Stepwise changes to an antibody Fv against a Mesorhizobium DUF2188 protein

The starting design was an antibody Fv that sat across a strand, a loop and a helix of its target, a DUF2188 domain-containing protein from an unclassified Mesorhizobium. All structures and binding effects here are computed, not measured, and may be mistaken.

Target sequence: MKQLQATGTWVLERHGCRIVVNEMPGGDYRYVAKVSLPGETDSIKGKDASEVVQKALMRVEIYGATKL

Starting design: VH: QVQLLESGGKLVKPGGSLRLSCAASGFTFSRYHMIWIRQAPGKGLEWISYIRNDGAYKIYADSLMGRFTISRDNAKNSLYLQMNSLRTEDTAVYYCARLKLQTNPDGLYVSVLDHWGQGTLVTVSS VL: DIVMTQSPLSLPVTPGEPASISCRSSQSFFELFGINPLEWYLQKPGQSPQLLIYLASNRFSGVPDRFSGSGSGTDFTLKISRVEAEDAGVYYCMQSLNDKRTFGGGTKVEIK

Numbering runs sequentially along each chain. Heavy-chain His33, Tyr50, Arg52 and Tyr57 surrounded the target's His15, while CDR-H3 lay along the target helix from Gln54 to Ala65. On the light chain, CDR-L1 touched target Trp10, Val53 and Leu57, and CDR-L3 met the stretch from Leu12 to Gly16.

The first step changed light-chain Phe29 to Leu and Asp99 to Tyr. Phe29 had no consistent target contact, while Asp99 lay against target Arg14 and hydrogen-bonded to the backbone of His15 and Gly16. The pair was predicted to impair binding severely, and no reliable pose emerged. A carboxylate suits backbone NH groups near an arginine, so losing it may have been the cause.

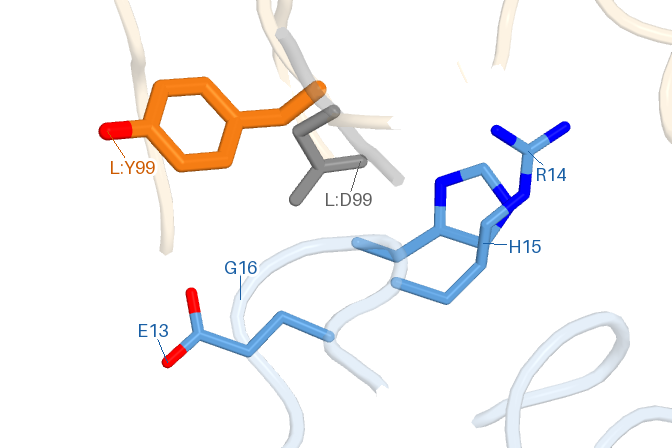
Light-chain Asp99 to Tyr near target Arg14, His15 and Gly16, with the old side chain gray, the new one orange and target residues blue. In every panel, a dashed line is a polar contact in that particular model; the text counts only contacts that most of the models share.

Step two changed heavy-chain Val110 to Thr and light-chain Pro37 to Phe. The old residues only grazed target Glu61 and Arg14, respectively. This was predicted to improve binding, and both changes entered the baseline. Thr110 remained marginal, but Phe37 packed against Arg14 and Leu57, while light-chain Leu32 and Ile35 let go of Trp10 and Leu57. The ring plausibly filled space between strand and helix that proline could not reach.

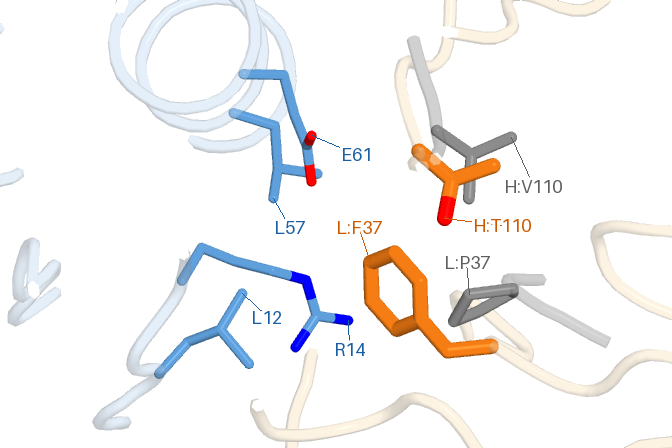
Light-chain Pro37 to Phe and heavy-chain Val110 to Thr, with target Leu12, Arg14, Leu57 and Glu61.

Next came heavy-chain Tyr50 to Arg and Leu108 to Tyr. Tyr50 had hydrogen-bonded to target His15, and Leu108 had rested on Gln54. By the model, this variant was far less likely to bind. Without a dependable pose, I could only guess that arginine was a poor partner for the histidine, or that tyrosine crowded the helix.

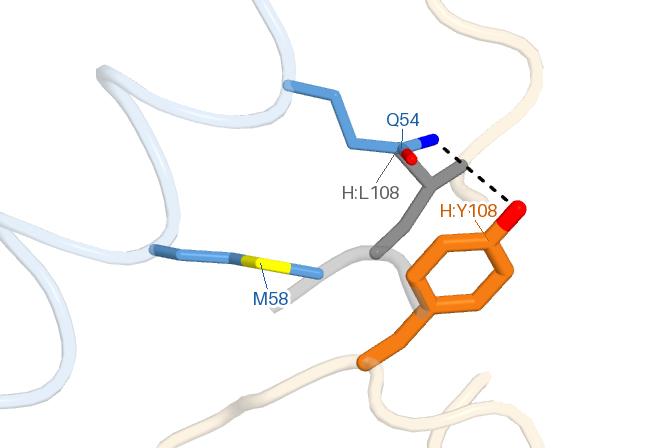
Heavy-chain Leu108 to Tyr beside target Gln54 and Met58.

Step four combined heavy-chain His33 to Tyr with light-chain Asp99 to His. His33 had packed and hydrogen-bonded with target His15 and Gly64, and Asp99 had held the Arg14 to Gly16 loop. The combination was predicted to be very damaging. The model could not place the binder with confidence, perhaps because both chains' holds on that loop were disturbed together.

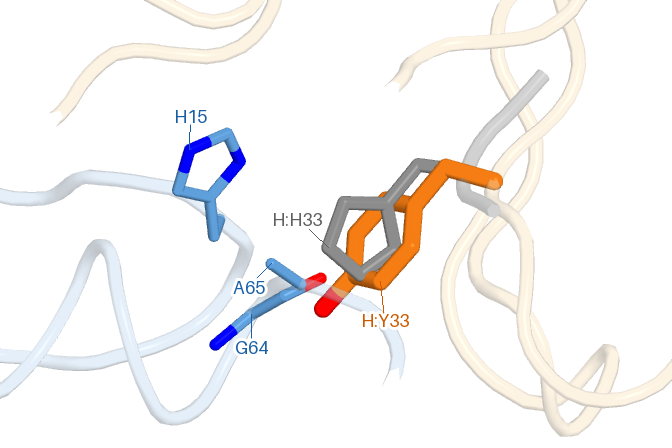
Heavy-chain His33 to Tyr near target His15, Gly64 and Ala65.

In step five, heavy-chain Asp106 went to Gln and Ser111 to Tyr. Asp106 had made a backbone hydrogen bond with target Gln54, and Ser111 had hydrogen-bonded to Glu61. A strong destabilization of the complex was predicted. Gln106 lost steady contact, and Tyr111 pressed on His15 and Glu61 without the hydrogen bond. Heavy-chain Tyr109 came off Glu61 and light-chain Phe37 off Arg14, suggesting that the large ring wedged its neighbors away.

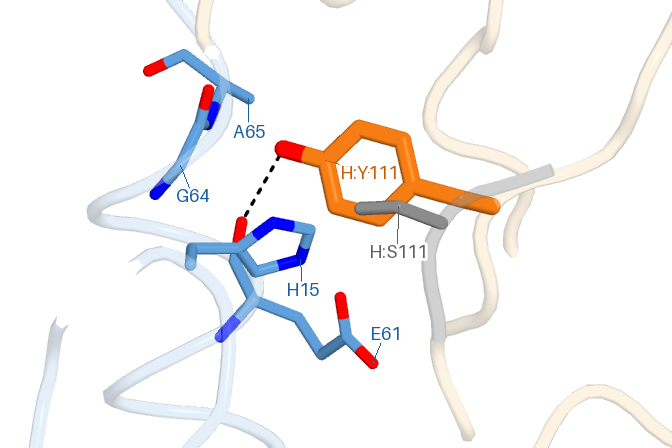
Heavy-chain Ser111 to Tyr between target His15 and Glu61.

Step six paired heavy-chain Thr110 to Asn with light-chain Asp99 to Tyr. Thr110 had just brushed target Glu61, and Asp99 still had its bonds to the loop backbone. Predicted binding was badly impaired, with no trustworthy pose. The change shared with step one, at Asp99, was the likelier culprit.

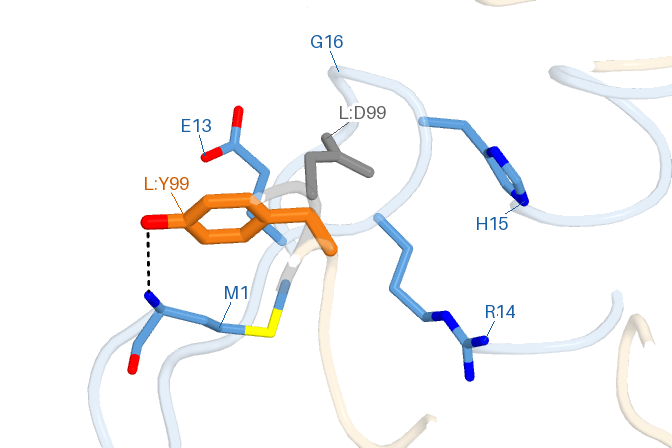
Light-chain Asp99 to Tyr with target Glu13, Arg14, His15 and Gly16.

Step seven took heavy-chain Arg31 to Glu and Leu101 to Gln. Arg31 had skimmed target Gly64 and Ala65, and Leu101 had packed on Glu61 and Ala65. The changes were predicted to be tolerated, with no real gain, so the baseline stood. Both new residues touched the helix end only lightly, and light-chain Ile35 picked up Val53. Tolerance of a charge reversal and a lost hydrophobe suggested that this edge contributed little.

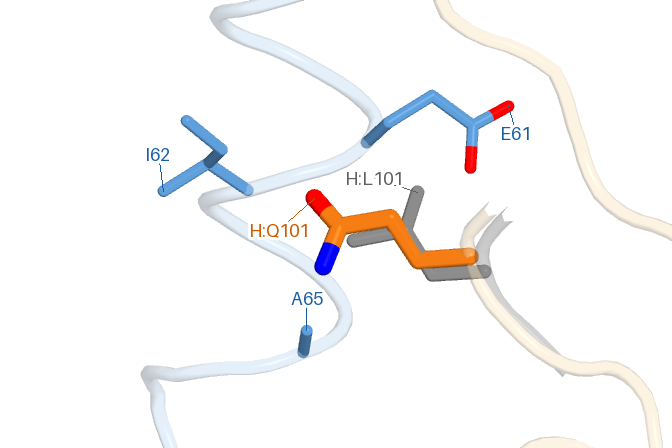
Heavy-chain Leu101 to Gln near target Glu61, Ile62 and Ala65.

Step eight changed light-chain Phe33 to Ala and Ser96 to Thr. Phe33 had covered target Trp10, Val21, Ala49 and Val53, and Ser96 had a backbone hydrogen bond to Arg14. The model made this variant more likely to bind, and it became the baseline. Thr96 kept the bond, and Ala33 sat against Ser50 and Val53. Light-chain Leu32 now reached Trp10 and Val21, and Phe30 reached Val53. Removing one ring may have let the whole loop settle onto the hydrophobic patch, though Thr96 could also have helped.

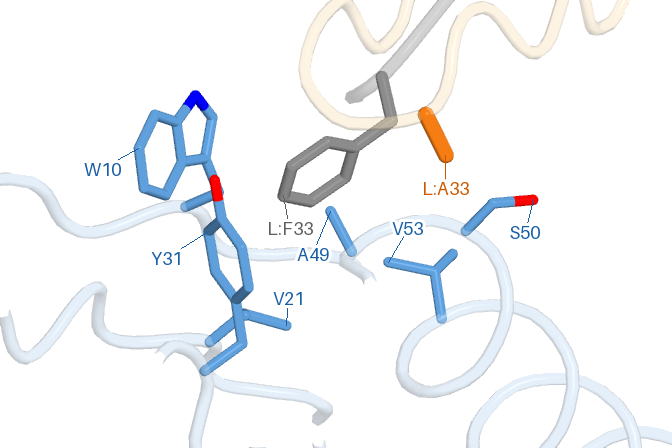
Light-chain Phe33 to Ala among target Trp10, Val21, Ala49, Ser50 and Val53.

In step nine, heavy-chain Leu108 went to Thr and light-chain Asn98 to Gln. Leu108 had leaned on target Gln54, while Asn98 had only slight contact with Glu13 and Arg14. Together they were predicted to impair binding. Thr108 lay on Met58 instead, and Gln98 hardly met Arg14. Heavy-chain His33 lost its bond to His15, heavy-chain Tyr109 left Glu61, and light-chain Leu32 left Tyr31. These scattered losses suggested a shifted pose that I could not assign to either change.

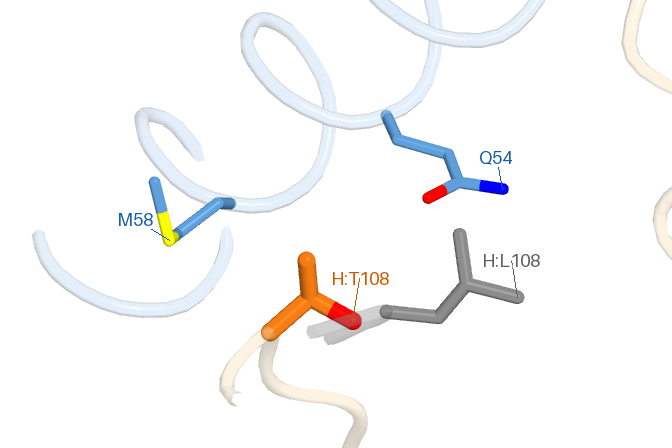
Heavy-chain Leu108 to Thr near target Gln54 and Met58, with the old binder laid onto the new pose.

Step ten tried heavy-chain Asp106 to Ser along with light-chain Asn98 to Gln. Asp106 had its backbone bond to target Gln54, and Asn98 was at the fringe of Glu13 and Arg14. The prediction was essentially neutral, and neither was kept. Ser106 only grazed Gln54, and Gln98 grazed Arg14, so the backbone bond appeared dispensable.

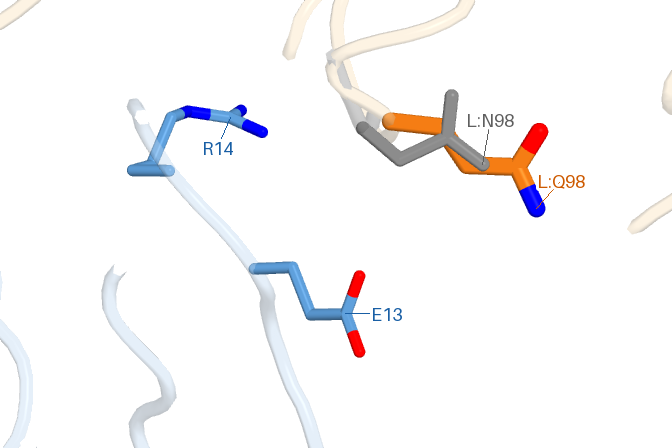
Light-chain Asn98 to Gln beside target Glu13 and Arg14.

Step eleven changed heavy-chain Tyr57 to Leu and light-chain Phe30 to Val. Tyr57 had covered target His15 and Gly16, and Phe30 had packed on Trp10, Leu12 and Val53. This was predicted to destabilize the complex. Leu57 retained only His15, and Val30 made no lasting contact. The smaller side chains probably could not span the surfaces the rings had covered.

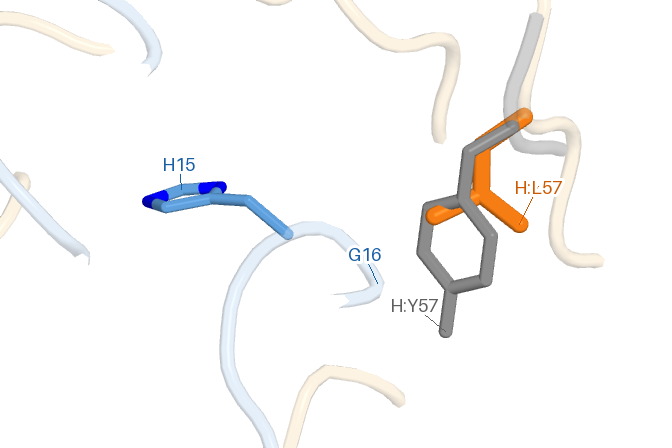
Heavy-chain Tyr57 to Leu over target His15 and Gly16.

Step twelve joined heavy-chain Asp54 to Val with light-chain Asp99 to Tyr. Asp54 had scarcely touched target Leu68, whereas Asp99 was engaged with Arg14, His15 and Gly16. Binding became much less likely by the model, which found no convincing pose. Tyr99 had now given this result with three different partners, implicating the loss of the aspartate, although it was never changed alone.

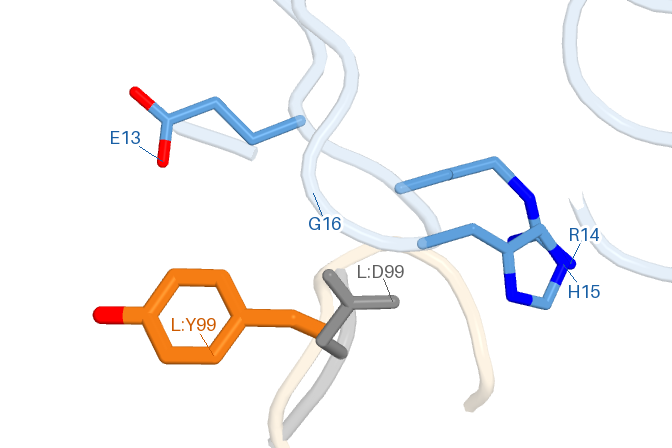
Light-chain Asp99 to Tyr at the target segment Glu13 to Gly16.

For step thirteen, heavy-chain Arg52 went to Gln and light-chain Phe37 to Glu. Arg52 had packed on target His15 and bonded to its backbone, and Phe37 had contacted Leu12, Arg14 and Leu57. The model predicted heavy damage to binding. Glu37 formed a salt bridge with Arg14, and Gln52 and heavy-chain Asp54 engaged Lys67. However, heavy-chain His33 lost its bond to His15, and light-chain Leu97 its bond to Arg14. The new charge pairs apparently could not replace the packing and loop bonds given up.

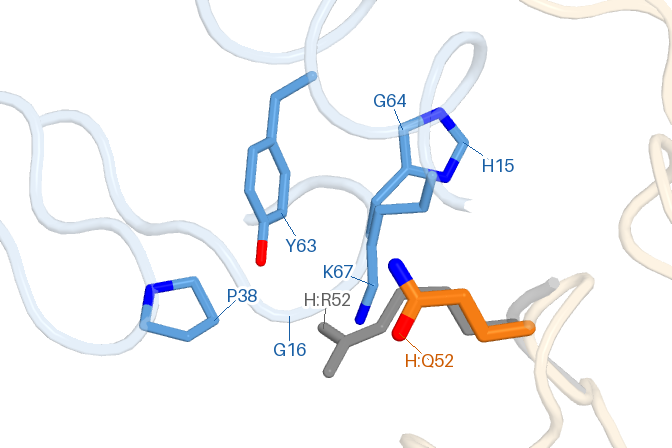
Heavy-chain Arg52 to Gln with target His15, Gly16, Gly64 and Lys67.

Step fourteen changed heavy-chain His33 to Asn and Arg52 to Val. Both had packed against and hydrogen-bonded with target His15, and His33 also touched Gly64. The pair was predicted to destabilize the complex greatly, leaving no credible pose. Shortening both side chains probably opened up the pocket around His15.

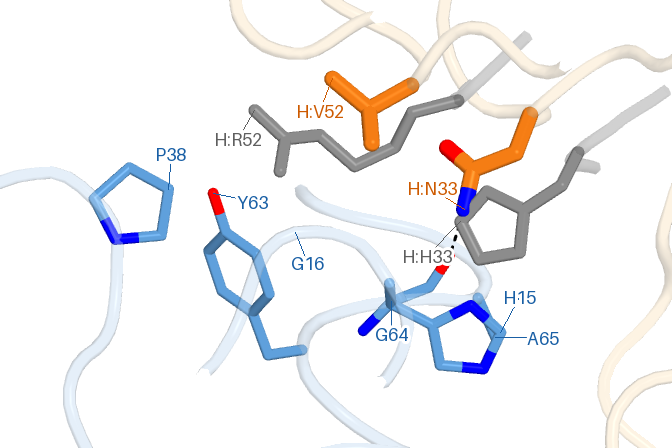
Heavy-chain His33 to Asn and Arg52 to Val around target His15, Gly16 and Gly64.

In step fifteen, heavy-chain Arg52 went to Gly and light-chain Leu97 to Pro. Arg52 had held target His15, and Leu97 had a backbone bond to Arg14. The result was less likely to bind, by the model. Pro97 preserved that bond, but Gly52 had no stable contact and light-chain Phe30 left Trp10. New bonds from heavy-chain Ser111 to His15 and light-chain Asn98 to Arg14 did not compensate. As before, losing the arginine's reach was a plausible cause.

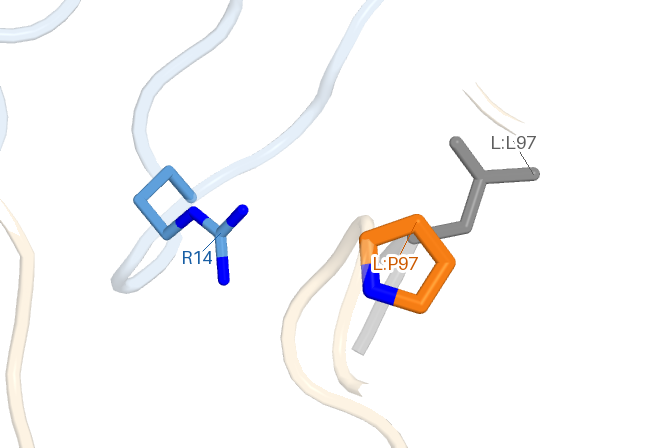
Light-chain Leu97 to Pro next to target Arg14.

Step sixteen changed heavy-chain Leu101 to Pro and Leu108 to Thr. Leu101 had rested on target Glu61 and Ala65, and Leu108 on Gln54. This was predicted to be advantageous, and both were kept. Pro101 barely reached Glu61, while Thr108 hydrogen-bonded to Gln54. Elsewhere on the heavy chain, Tyr109 gained Leu57, and Tyr50 and Ser111 added contacts with His15. His33 lost its His15 bond, and both it and Asn53 released Gly64. Since Thr108 had sat differently in step nine, proline may have reshaped CDR-H3 so that the hydroxyl could find Gln54.

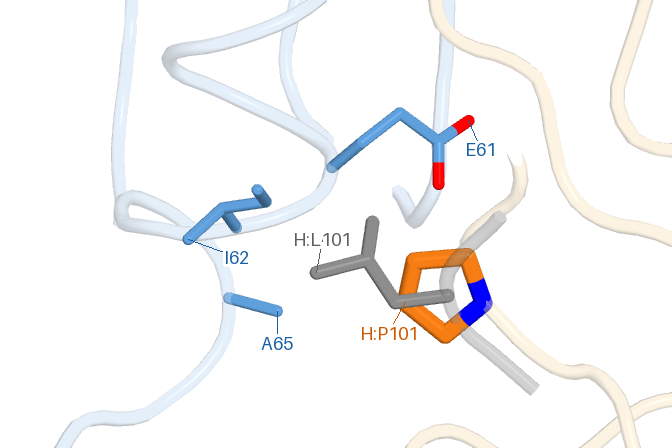
Heavy-chain Leu101 to Pro near target Glu61, Ile62 and Ala65.

That variant was the best overall, carrying heavy-chain Pro101, Thr108 and Thr110 and light-chain Ala33, Phe37 and Thr96. It was predicted to bind far better than the start, although confidence in its modelled interface was only moderate.

Final design: VH: QVQLLESGGKLVKPGGSLRLSCAASGFTFSRYHMIWIRQAPGKGLEWISYIRNDGAYKIYADSLMGRFTISRDNAKNSLYLQMNSLRTEDTAVYYCARLKPQTNPDGTYTSVLDHWGQGTLVTVSS VL: DIVMTQSPLSLPVTPGEPASISCRSSQSFFELAGINFLEWYLQKPGQSPQLLIYLASNRFSGVPDRFSGSGSGTDFTLKISRVEAEDAGVYYCMQTLNDKRTFGGGTKVEIK

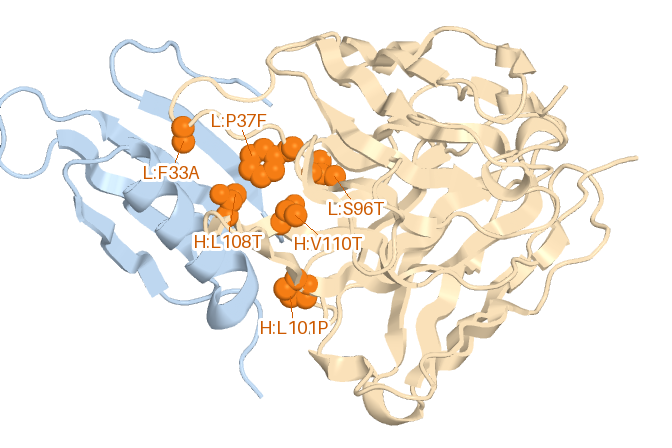
The whole final complex, with the target pale blue, the binder pale orange and side chains that differ from the start as orange spheres.

Every step changed two residues, so single-position lessons remained inferences. The predictions favored enclosing target His15 with heavy-chain His33, Tyr50, Arg52 and Tyr57, and meeting the Arg14 to Gly16 loop with light-chain Asp99 and backbone bonds from positions 96 and 97. For the hydrophobic face around target Trp10, Leu12, Val53 and Leu57, they favored light-chain rings at 30 and 37, leucine at 32 and a small residue at 33. Along the target helix, they favored heavy-chain Tyr109 for packing, a small hydroxyl at 111 for Glu61, and Thr108 for Gln54 when accompanied by Pro101. They disfavored replacing light-chain Asp99 with a ring, shortening heavy-chain Arg52, putting bulk at heavy-chain 111, and trading aromatic packing for a salt bridge.